Client: How does a small protein grip a site made largely of β-strands, where backbone groups need hydrogen-bond partners and greasy side chains lie among charged ones? My target is an Ilumatobacter protein containing a putative pyridoxamine 5'-phosphate oxidase domain.

The target sequence: MHMSIPVAIDALEAKTQEYDYAYLLTVNDDQTPKIVAVRPVWDGATITIDEGGRSARNSAARSTVTISYPPLDPTGYTLIIDGTASVDTAGEAVTISVAPTGAVLHRPAPAGFEAAADGCGHDCAPIDS

My starting 63-residue minibinder: RNLENSFQIAFRLLIDGKMRMGTATIFRDDDGNYRADVLFDDGLSFPSVAVEQPEDVPIRDRR

Folding the sequences together gives this model.
Amino acid sequence: MHMSIPVAIDALEAKTQEYDYAYLLTVNDDQTPKIVAVRPVWDGATITIDEGGRSARNSAARSTVTISYPPLDPTGYTLIIDGTASVDTAGEAVTISVAPTGAVLHRPAPAGFEAAADGCGHDCAPIDS
Amino acid sequence: RNLENSFQIAFRLLIDGKMRMGTATIFRDDDGNYRADVLFDDGLSFPSVAVEQPEDVPIRDRR
């Protein structure tokens, strides 16, 4: 059993400060995943990533992308942000801007047991929508 | 095979028109390149996907 806890979009900037770095996941022309470690920076309501090349090309062609912040502690929560990307090539570097559309904290069950304390611990209702 | 230096990330991704939940197990191959075995919950998988890991974006402490 896993646990996914929704994160409000307006809380994301503060939540991301609890993490060290992230992975940007984009989709190649052949529908395979491309993964790049990145240091995203907030610019107002969007998350900016100075990343060019295939990731930028992918984001321009298939704008639904994902930013995944791995937990610092292996037992912690991964912060998964889904978003809509746009690519800006007008500046000095190629920038991918991601407008978040949803986010969850996600944790697989630790080996061999439920995540559960009582109550909200085992499938917090808001995550099934 | 050295799994001490591997870790998993969870994510969702729109592949073939379908939003899929999956995990990537990120590891270093024999040549020192970062790779990921990607497995989605619906069974779709992509072994040994290249991962671009710049030296200035740290992986968590190894120990």
């Amino acid at each position: 059993m896993h646990m996914s806890i929704p994160v409000a979009i307006d809380a994301l900037e503060a939540k991301t400060q609890e993490y060290d770095y992230a992975y940007l996941l984009t989709v190649n022309d052949d529908q395979t995943p491309k993964i790049v470690a990145v240091r995203p920076v907030w610019d107002g309501a969007t998350i900016t990533i100075d990343e060019g090349g295939r990731s930028a090309r992918n984001s321009a062609a298939r704008s639904t992308v994902t930013i995944s912040y791995p937990p610092l502690d292996p037992t912690g929560y991964t912060l998964i942000i889904d978003g809509t990307a746009s690519v800006d090539t007008a500046g000095e570097a190629v920038t991918i801007s991601v407008a978040p559309t949803g986010a969850v904290l996600h944790r697989p069950a630790p080996a061999g047991f439920e995540a559960a304390a009582d109550g909200c611990g085992h499938d917090c209702a808001p995550i099934d929508s | 095979r050295n799994l001490e230096n591997s870790f998993q990330i969870a994510f969702r991704l729109l592949i073939d028109g379908k939003m899929r939940m999956g995990t990537a197990t990120i590891f270093r191959d024999d040549d020192g390149n970062y790779r990921a075995d990607v497995l989605f919950d619906d069974g779709l998988s992509f072994p040994s996907v290249a991962v671009e890991q710049p030296e200035d974006v740290p992986i968590r402490d190894r120990r």

Consultant: It has to match backbone and side chains together. Every structure and binding outcome here is computed, and none is measured. The binder's first strand hydrogen-bonds to target T66 and S68, while a late loop pairs with the backbone of target I35 and A37. Each step mutates the best design so far, the incumbent.

Client: In the binder, first-strand A10 touches target H106 and bonds through its backbone to S68, while fourth-strand F46 rests on target T32 and P33. Does A10L+F46L show enhanced affinity over the start?

Consultant: No, predicted affinity is comparable, so the start stays. L10 additionally reaches target T78, R107 and P108, and L46 keeps the same partners. A wider footprint need not help.

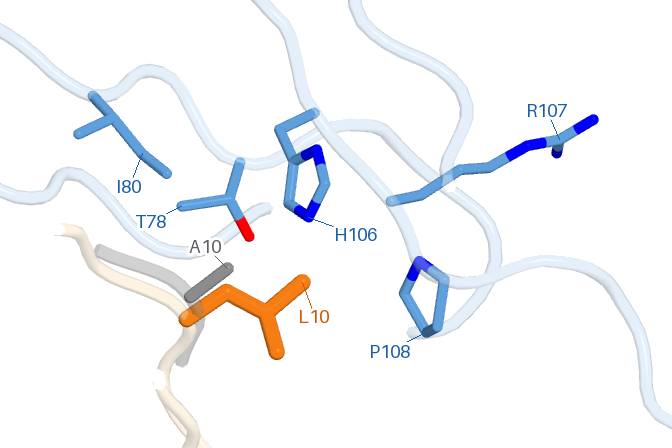
A10L beside target T78, H106, R107 and P108, with the old side chain gray, the new one orange and target residues blue. Only one of the repeated predictions is pictured each time, with dashes for its possible hydrogen bonds; only those that persist from model to model count as bonds in the text.

Client: Suppose someone swaps in P54Q, where the loop proline leans on target A37. Is that an upgrade?

Consultant: Yes, a predicted upgrade, and the new incumbent. Q54 pairs backbone to backbone with target A37, touches V38 and hydrogen-bonds to the backbones of R39 and D50. Proline lacks an amide hydrogen, so glutamine probably helps by supplying one, along with a polar side chain.

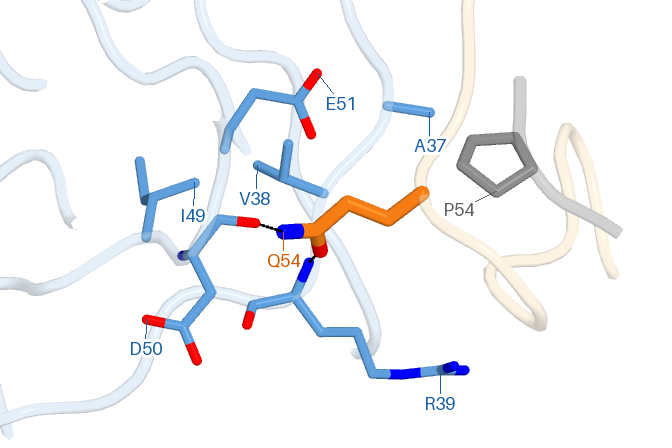
P54Q with target A37, V38, R39 and D50.

Client: Binder R12, in the first strand, forms a salt bridge with target D82, as loop residue E52 does with target K34. How does R12E+E52S rank against the incumbent?

Consultant: They look equivalent in the prediction, so the incumbent stays. E12 faces the like charge of target D82, and S52 hydrogen-bonds to target K34. Both keep their backbone bonds, which may matter more than the bridges.

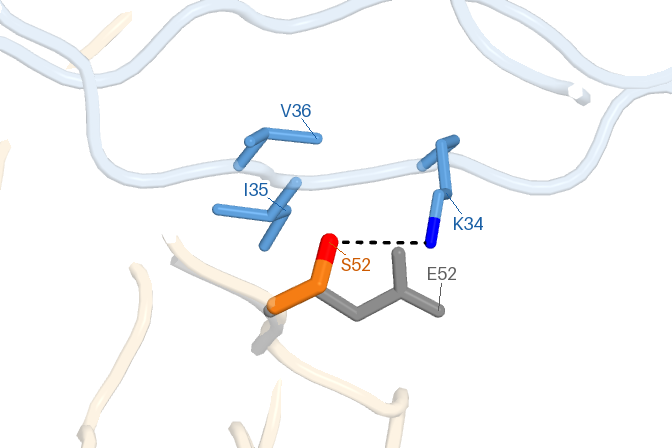
E52S with target K34, I35 and V36.

Client: On the binder's first strand, L14 touches target T64, and I15 touches target V27 and Q31. Is L14N+I15T affinity-enhancing, affinity-reducing or neutral?

Consultant: Affinity-reducing, as modelled, and it is dropped. N14 still meets target T64, while T15 touches target V27 and bonds to the Q31 backbone. Lost hydrophobic surface is a plausible cost, though neither mutation is isolated.

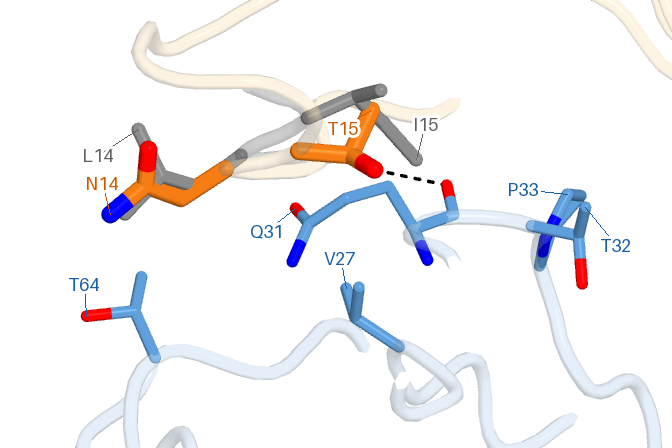
L14N+I15T with target V27, Q31 and T64.

Client: Binder R62, in the tail, has no steady partner. Tell me whether R62Y affects binding.

Consultant: It isn't predicted to, and the incumbent stands. Y62 lies against target P71, D73 and P74 and bonds to the P71 backbone, yet these contacts bring no evident gain here.

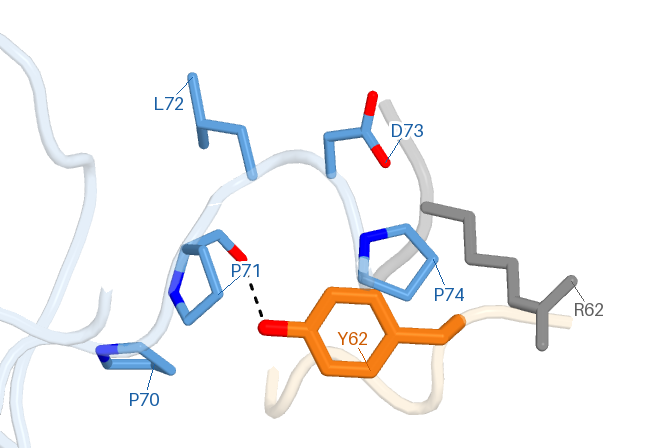
R62Y with target P71, D73 and P74, the old binder overlaid on the new pose.

Client: First-strand F7 grazes target Y21 and Y23, and binder F11 sits on target L25. Predict the consequence of F7P+F11L for engagement.

Consultant: Probably no change in computed engagement, so neither is kept. P7 has no steady contact, while L11 still covers target L25. Neither aromatic ring seems essential.

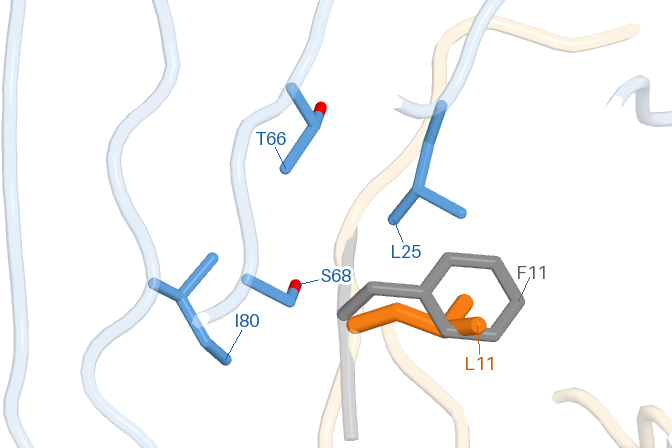
F11L with target L25, T66, S68 and I80.

Client: In the binder's loops, D41 touches target I127, and E52 bridges to target K34. Does D41Q+E52W enhance affinity?

Consultant: No, it is predicted to be comparable and is set aside. Q41 brushes target H2. W52 gives up the salt bridge but keeps the backbone pairing with target I35 and A37, again suggesting that this position works through its backbone.

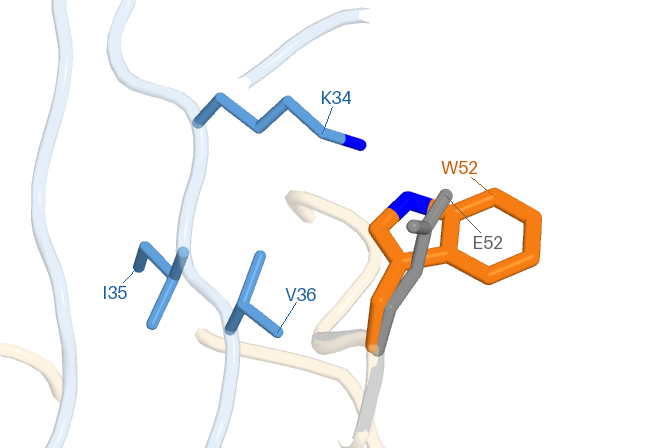
E52W with target K34, I35 and V36.

Client: Binder loop residue L3 has no steady contact, and D41 still rests on target I127. Would L3Y+D41E be an upgrade?

Consultant: Yes, a predicted upgrade, and both carry forward. E41 hydrogen-bonds to target H2, perhaps thanks to its longer reach. Y3 finds no steady partner, but an indirect contribution can't be excluded.

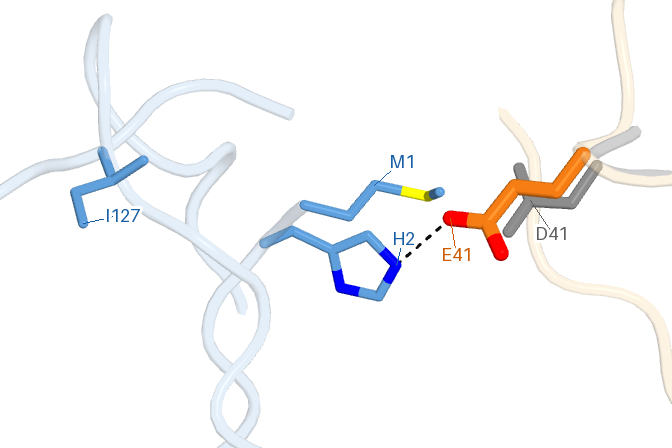
D41E with target M1, H2 and I127.

Client: Binder loop residue Q53 only skims target V36 and A37. Which binds more strongly, Q53R or the incumbent?

Consultant: Neither; the predictions look equivalent, so glutamine stays. Arginine skims the same residues, suggesting that this side chain contributes little.

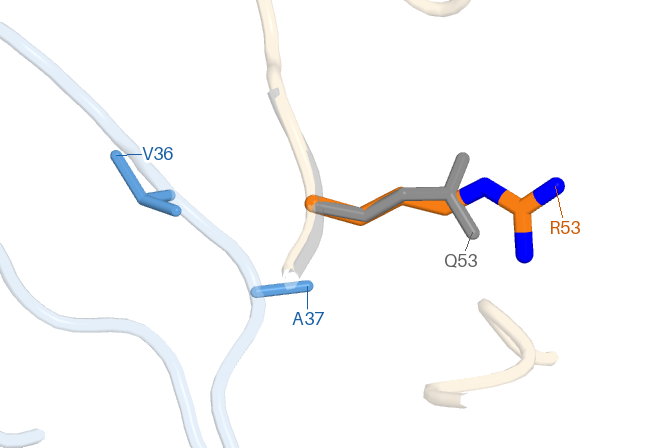
Q53R with target V36 and A37.

Client: The binder's own V38, in its third strand, touches target P33. How would you classify V38R?

Consultant: Strongly affinity-reducing in the prediction, and discarded. R38 has no steady target contact, and binder V49 also loses target P33. A long, charged side chain may disturb the binder's packing behind the interface.

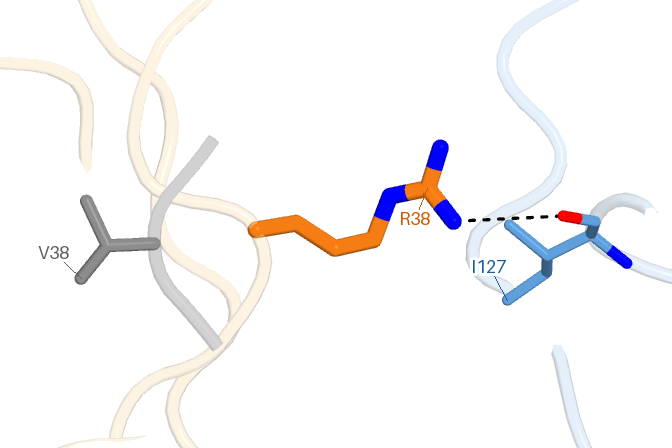
V38R with target I127, the old binder overlaid on the new pose.

Client: Binder loop residue V49 touches target P33 and I35, and binder R62 now rests on target P70 and P71. Does V49A+R62N affect binding?

Consultant: Not according to the prediction, so the incumbent holds. A49 only grazes target P33, and N62 has no steady partner. The original contacts appear dispensable here.

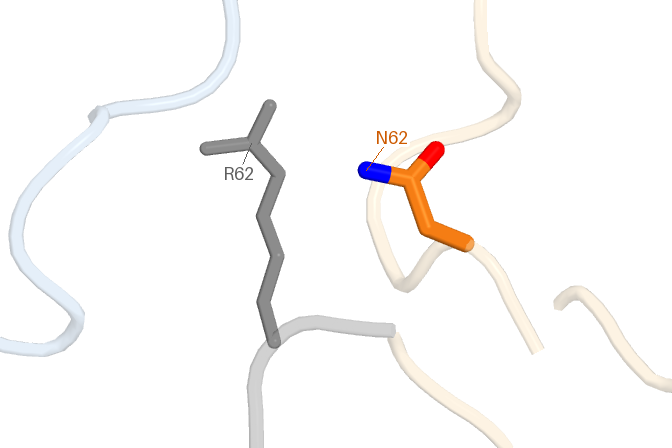
R62N, the old binder overlaid on the new pose, with no target residue near enough to draw.

Client: Binder L14 meets target T64, while loop residue V57 nestles among target Y21, A37, V38 and R39. What do you predict for L14T+V57L?

Consultant: Weaker engagement is expected, so both are dropped. T14 makes only glancing contacts. L57 keeps valine's partners, but binder D56 loses its backbone bond to target R39. Poorer packing at 14 or a loop nudged by leucine could be responsible.

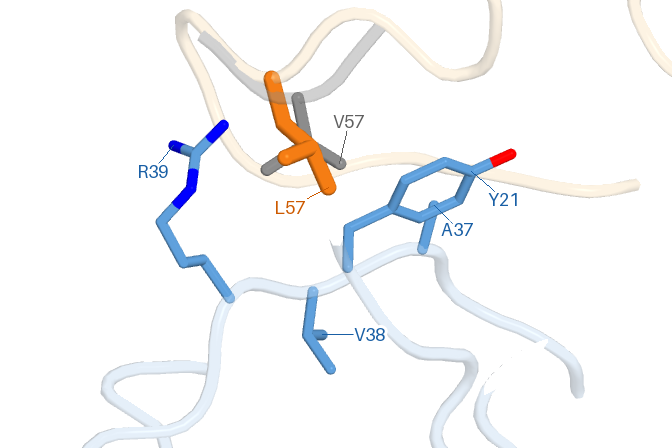
V57L with target Y21, A37, V38 and R39.

Client: First-strand L13 sits among target L25, V27 and P33. Does L13Y show enhanced affinity?

Consultant: No, predicted affinity is greatly diminished, and leucine stays. Y13 bonds to the backbones of target Q31 and T32 but leaves L25, and binder D16 trades its backbone bond to target Q31 for a side-chain one. This hydrophobic patch seems ill suited to a large ring with a polar tip.

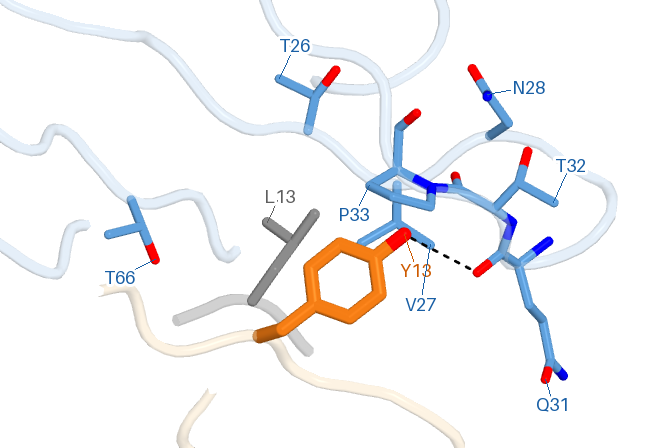
L13Y with target V27, Q31, T32 and P33.

Client: Suppose R62Q replaces the tail arginine lying on target P70 and P71. Is that an upgrade?

Consultant: No, more of a wash as modelled, and it isn't kept. Q62 merely brushes target L72 and P74, so arginine's contacts again seem to be worth little.

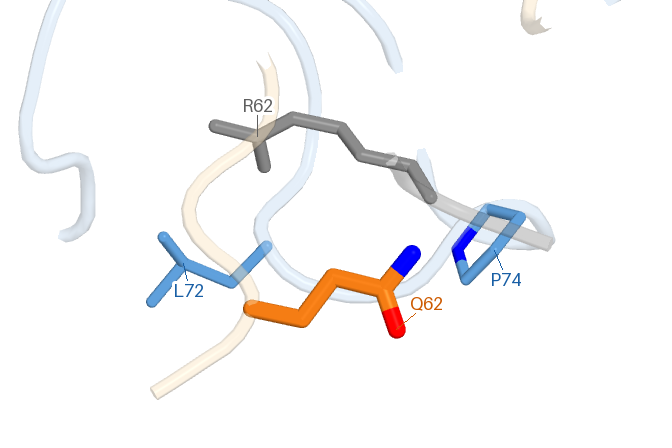
R62Q with target L72 and P74, the old binder overlaid on the new pose.

Client: Binder L13 still touches target L25, V27 and P33, and binder R62 those two prolines. Rank L13F+R62Y against the incumbent.

Consultant: The incumbent is predicted to bind more strongly, and remains. F13 keeps leucine's partners and adds target T26, while Y62 meets target P71, D73 and P74. However, binder I15 loses target Q31. Since R62Y alone is neutral in an earlier design, crowding by the ring at 13 is the likelier cause.

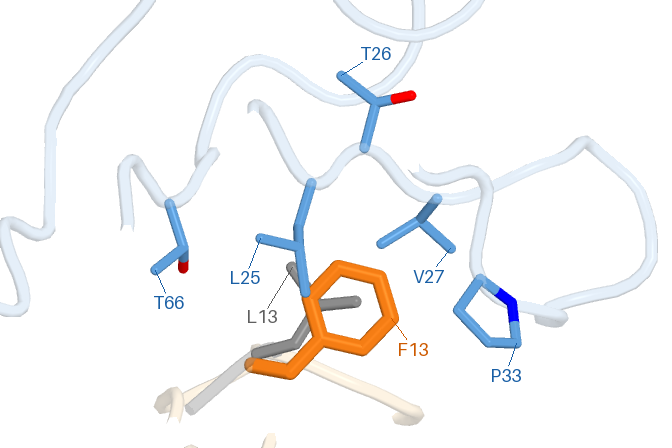
L13F with target L25, T26, V27 and P33.

Client: In the binder's loop, D56 has a backbone bond to target R39, and V57 touches target Y21 and A37 through R39. Does D56E+V57W affect binding?

Consultant: It seems to: predicted binding weakens, so the pair is dropped. E56 has no steady contact, W57 loses target Y21, and binder Q54 loses its bond to target R39. Tryptophan's bulk may displace the loop, though D56E could contribute.

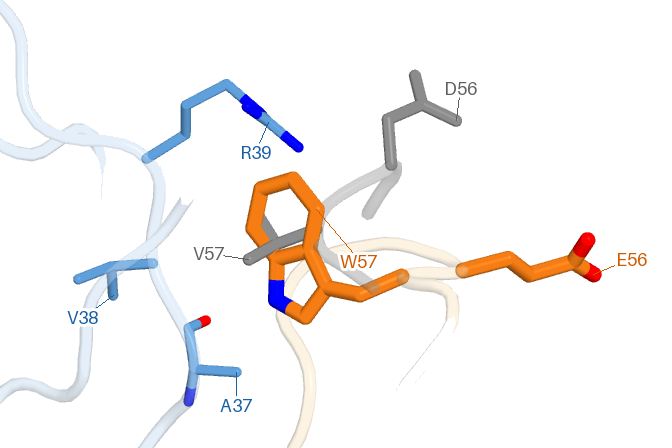
D56E+V57W with target A37, V38 and R39, the old binder overlaid on the new pose.

Client: In that loop, A50 grazes target I35, and E52 bridges to target K34. How do you classify A50S+E52D?

Consultant: Neutral by prediction, leaving the incumbent in place. S50 remains marginal, and D52 preserves both the salt bridge and the backbone pairing, which probably explains the tolerance.

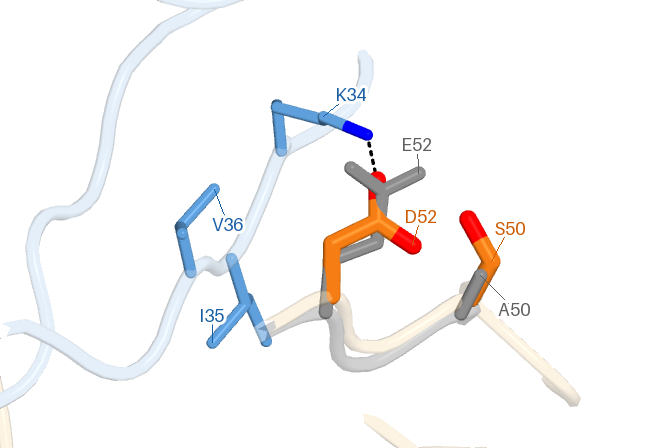
A50S+E52D with target K34, I35 and V36.

Client: Binder F11 covers target L25, and binder R62 lies on target P70 and P71. Predict the consequence of F11V+R62Y.

Consultant: Stronger engagement is expected, and this becomes the incumbent. V11 retains target L25, binder L13 gains target T26, and Y62 bonds to the target P71 backbone while touching D73 and P74. Valine's preference for strands may complement the anchored tail. R62Y alone is neutral in an earlier design and F11V never appears alone, so the credit stays with the pair.

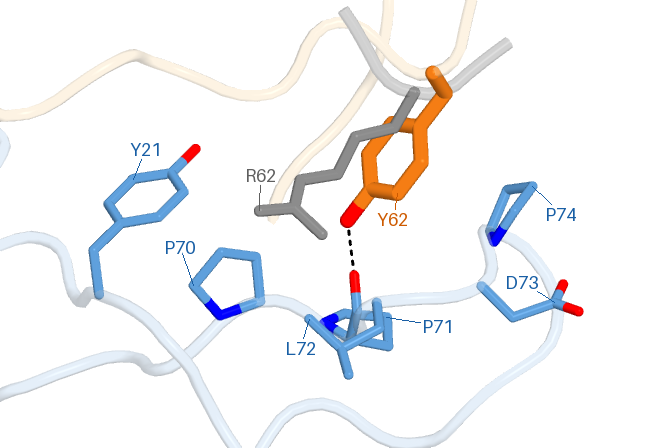
R62Y with target P70, P71, D73 and P74.

Client: Binder Y3 has no steady partner, and V57 still sits among target Y21, A37, V38 and R39. Does Y3N+V57D enhance affinity?

Consultant: No, computed affinity is greatly diminished, and both are rejected. N3 has no steady contact either, D57 only grazes target R39, and binder D56 loses its backbone bond there. A carboxylate in a largely nonpolar niche is the likely cost, although Y3N may share the blame.

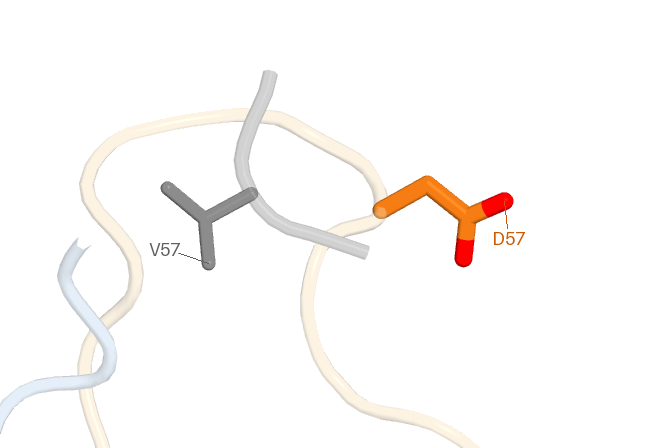
V57D, the old binder overlaid on the new pose, with no target residue near enough to draw.

Client: Which design is best overall?

Consultant: The one carrying L3Y+F11V+D41E+P54Q+R62Y. It is predicted to bind far better than the start, with a confidently modelled interface.

Its sequence: RNYENSFQIAVRLLIDGKMRMGTATIFRDDDGNYRADVLFEDGLSFPSVAVEQQEDVPIRDYR

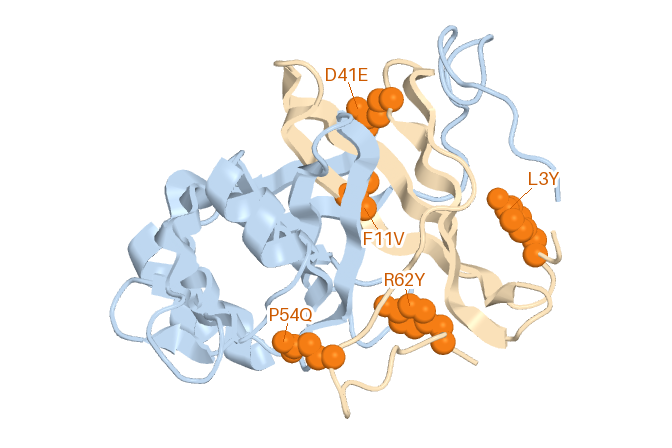
The final complex, with the target pale blue, the binder pale orange and side chains that differ from the start as orange spheres.

Client: So what does this target want from a binder?

Consultant: The predictions favor two stretches held by backbone hydrogen bonds: the binder's first strand against target T66 and S68, and binder positions 52 and 54 against target I35 and A37. Glutamine is preferred to proline at 54, the only improvement traced to a single mutation, while 52 accepts very different side chains.

They also favor modest aliphatic side chains on the binder: leucine at 13 against target L25, V27 and P33, valine at 57 beside target Y21 and A37, and probably leucine and isoleucine at 14 and 15. Valine at 11 with tyrosine at 62, and glutamate at 41 with tyrosine at 3, are favored as pairs.

They disfavor aromatic rings at binder position 13, arginine at 38 and, judging from paired mutations, polar residues at 14 and extra bulk or negative charge at 57. New hydrogen bonds appear to be poor compensation for disturbing that hydrophobic fit.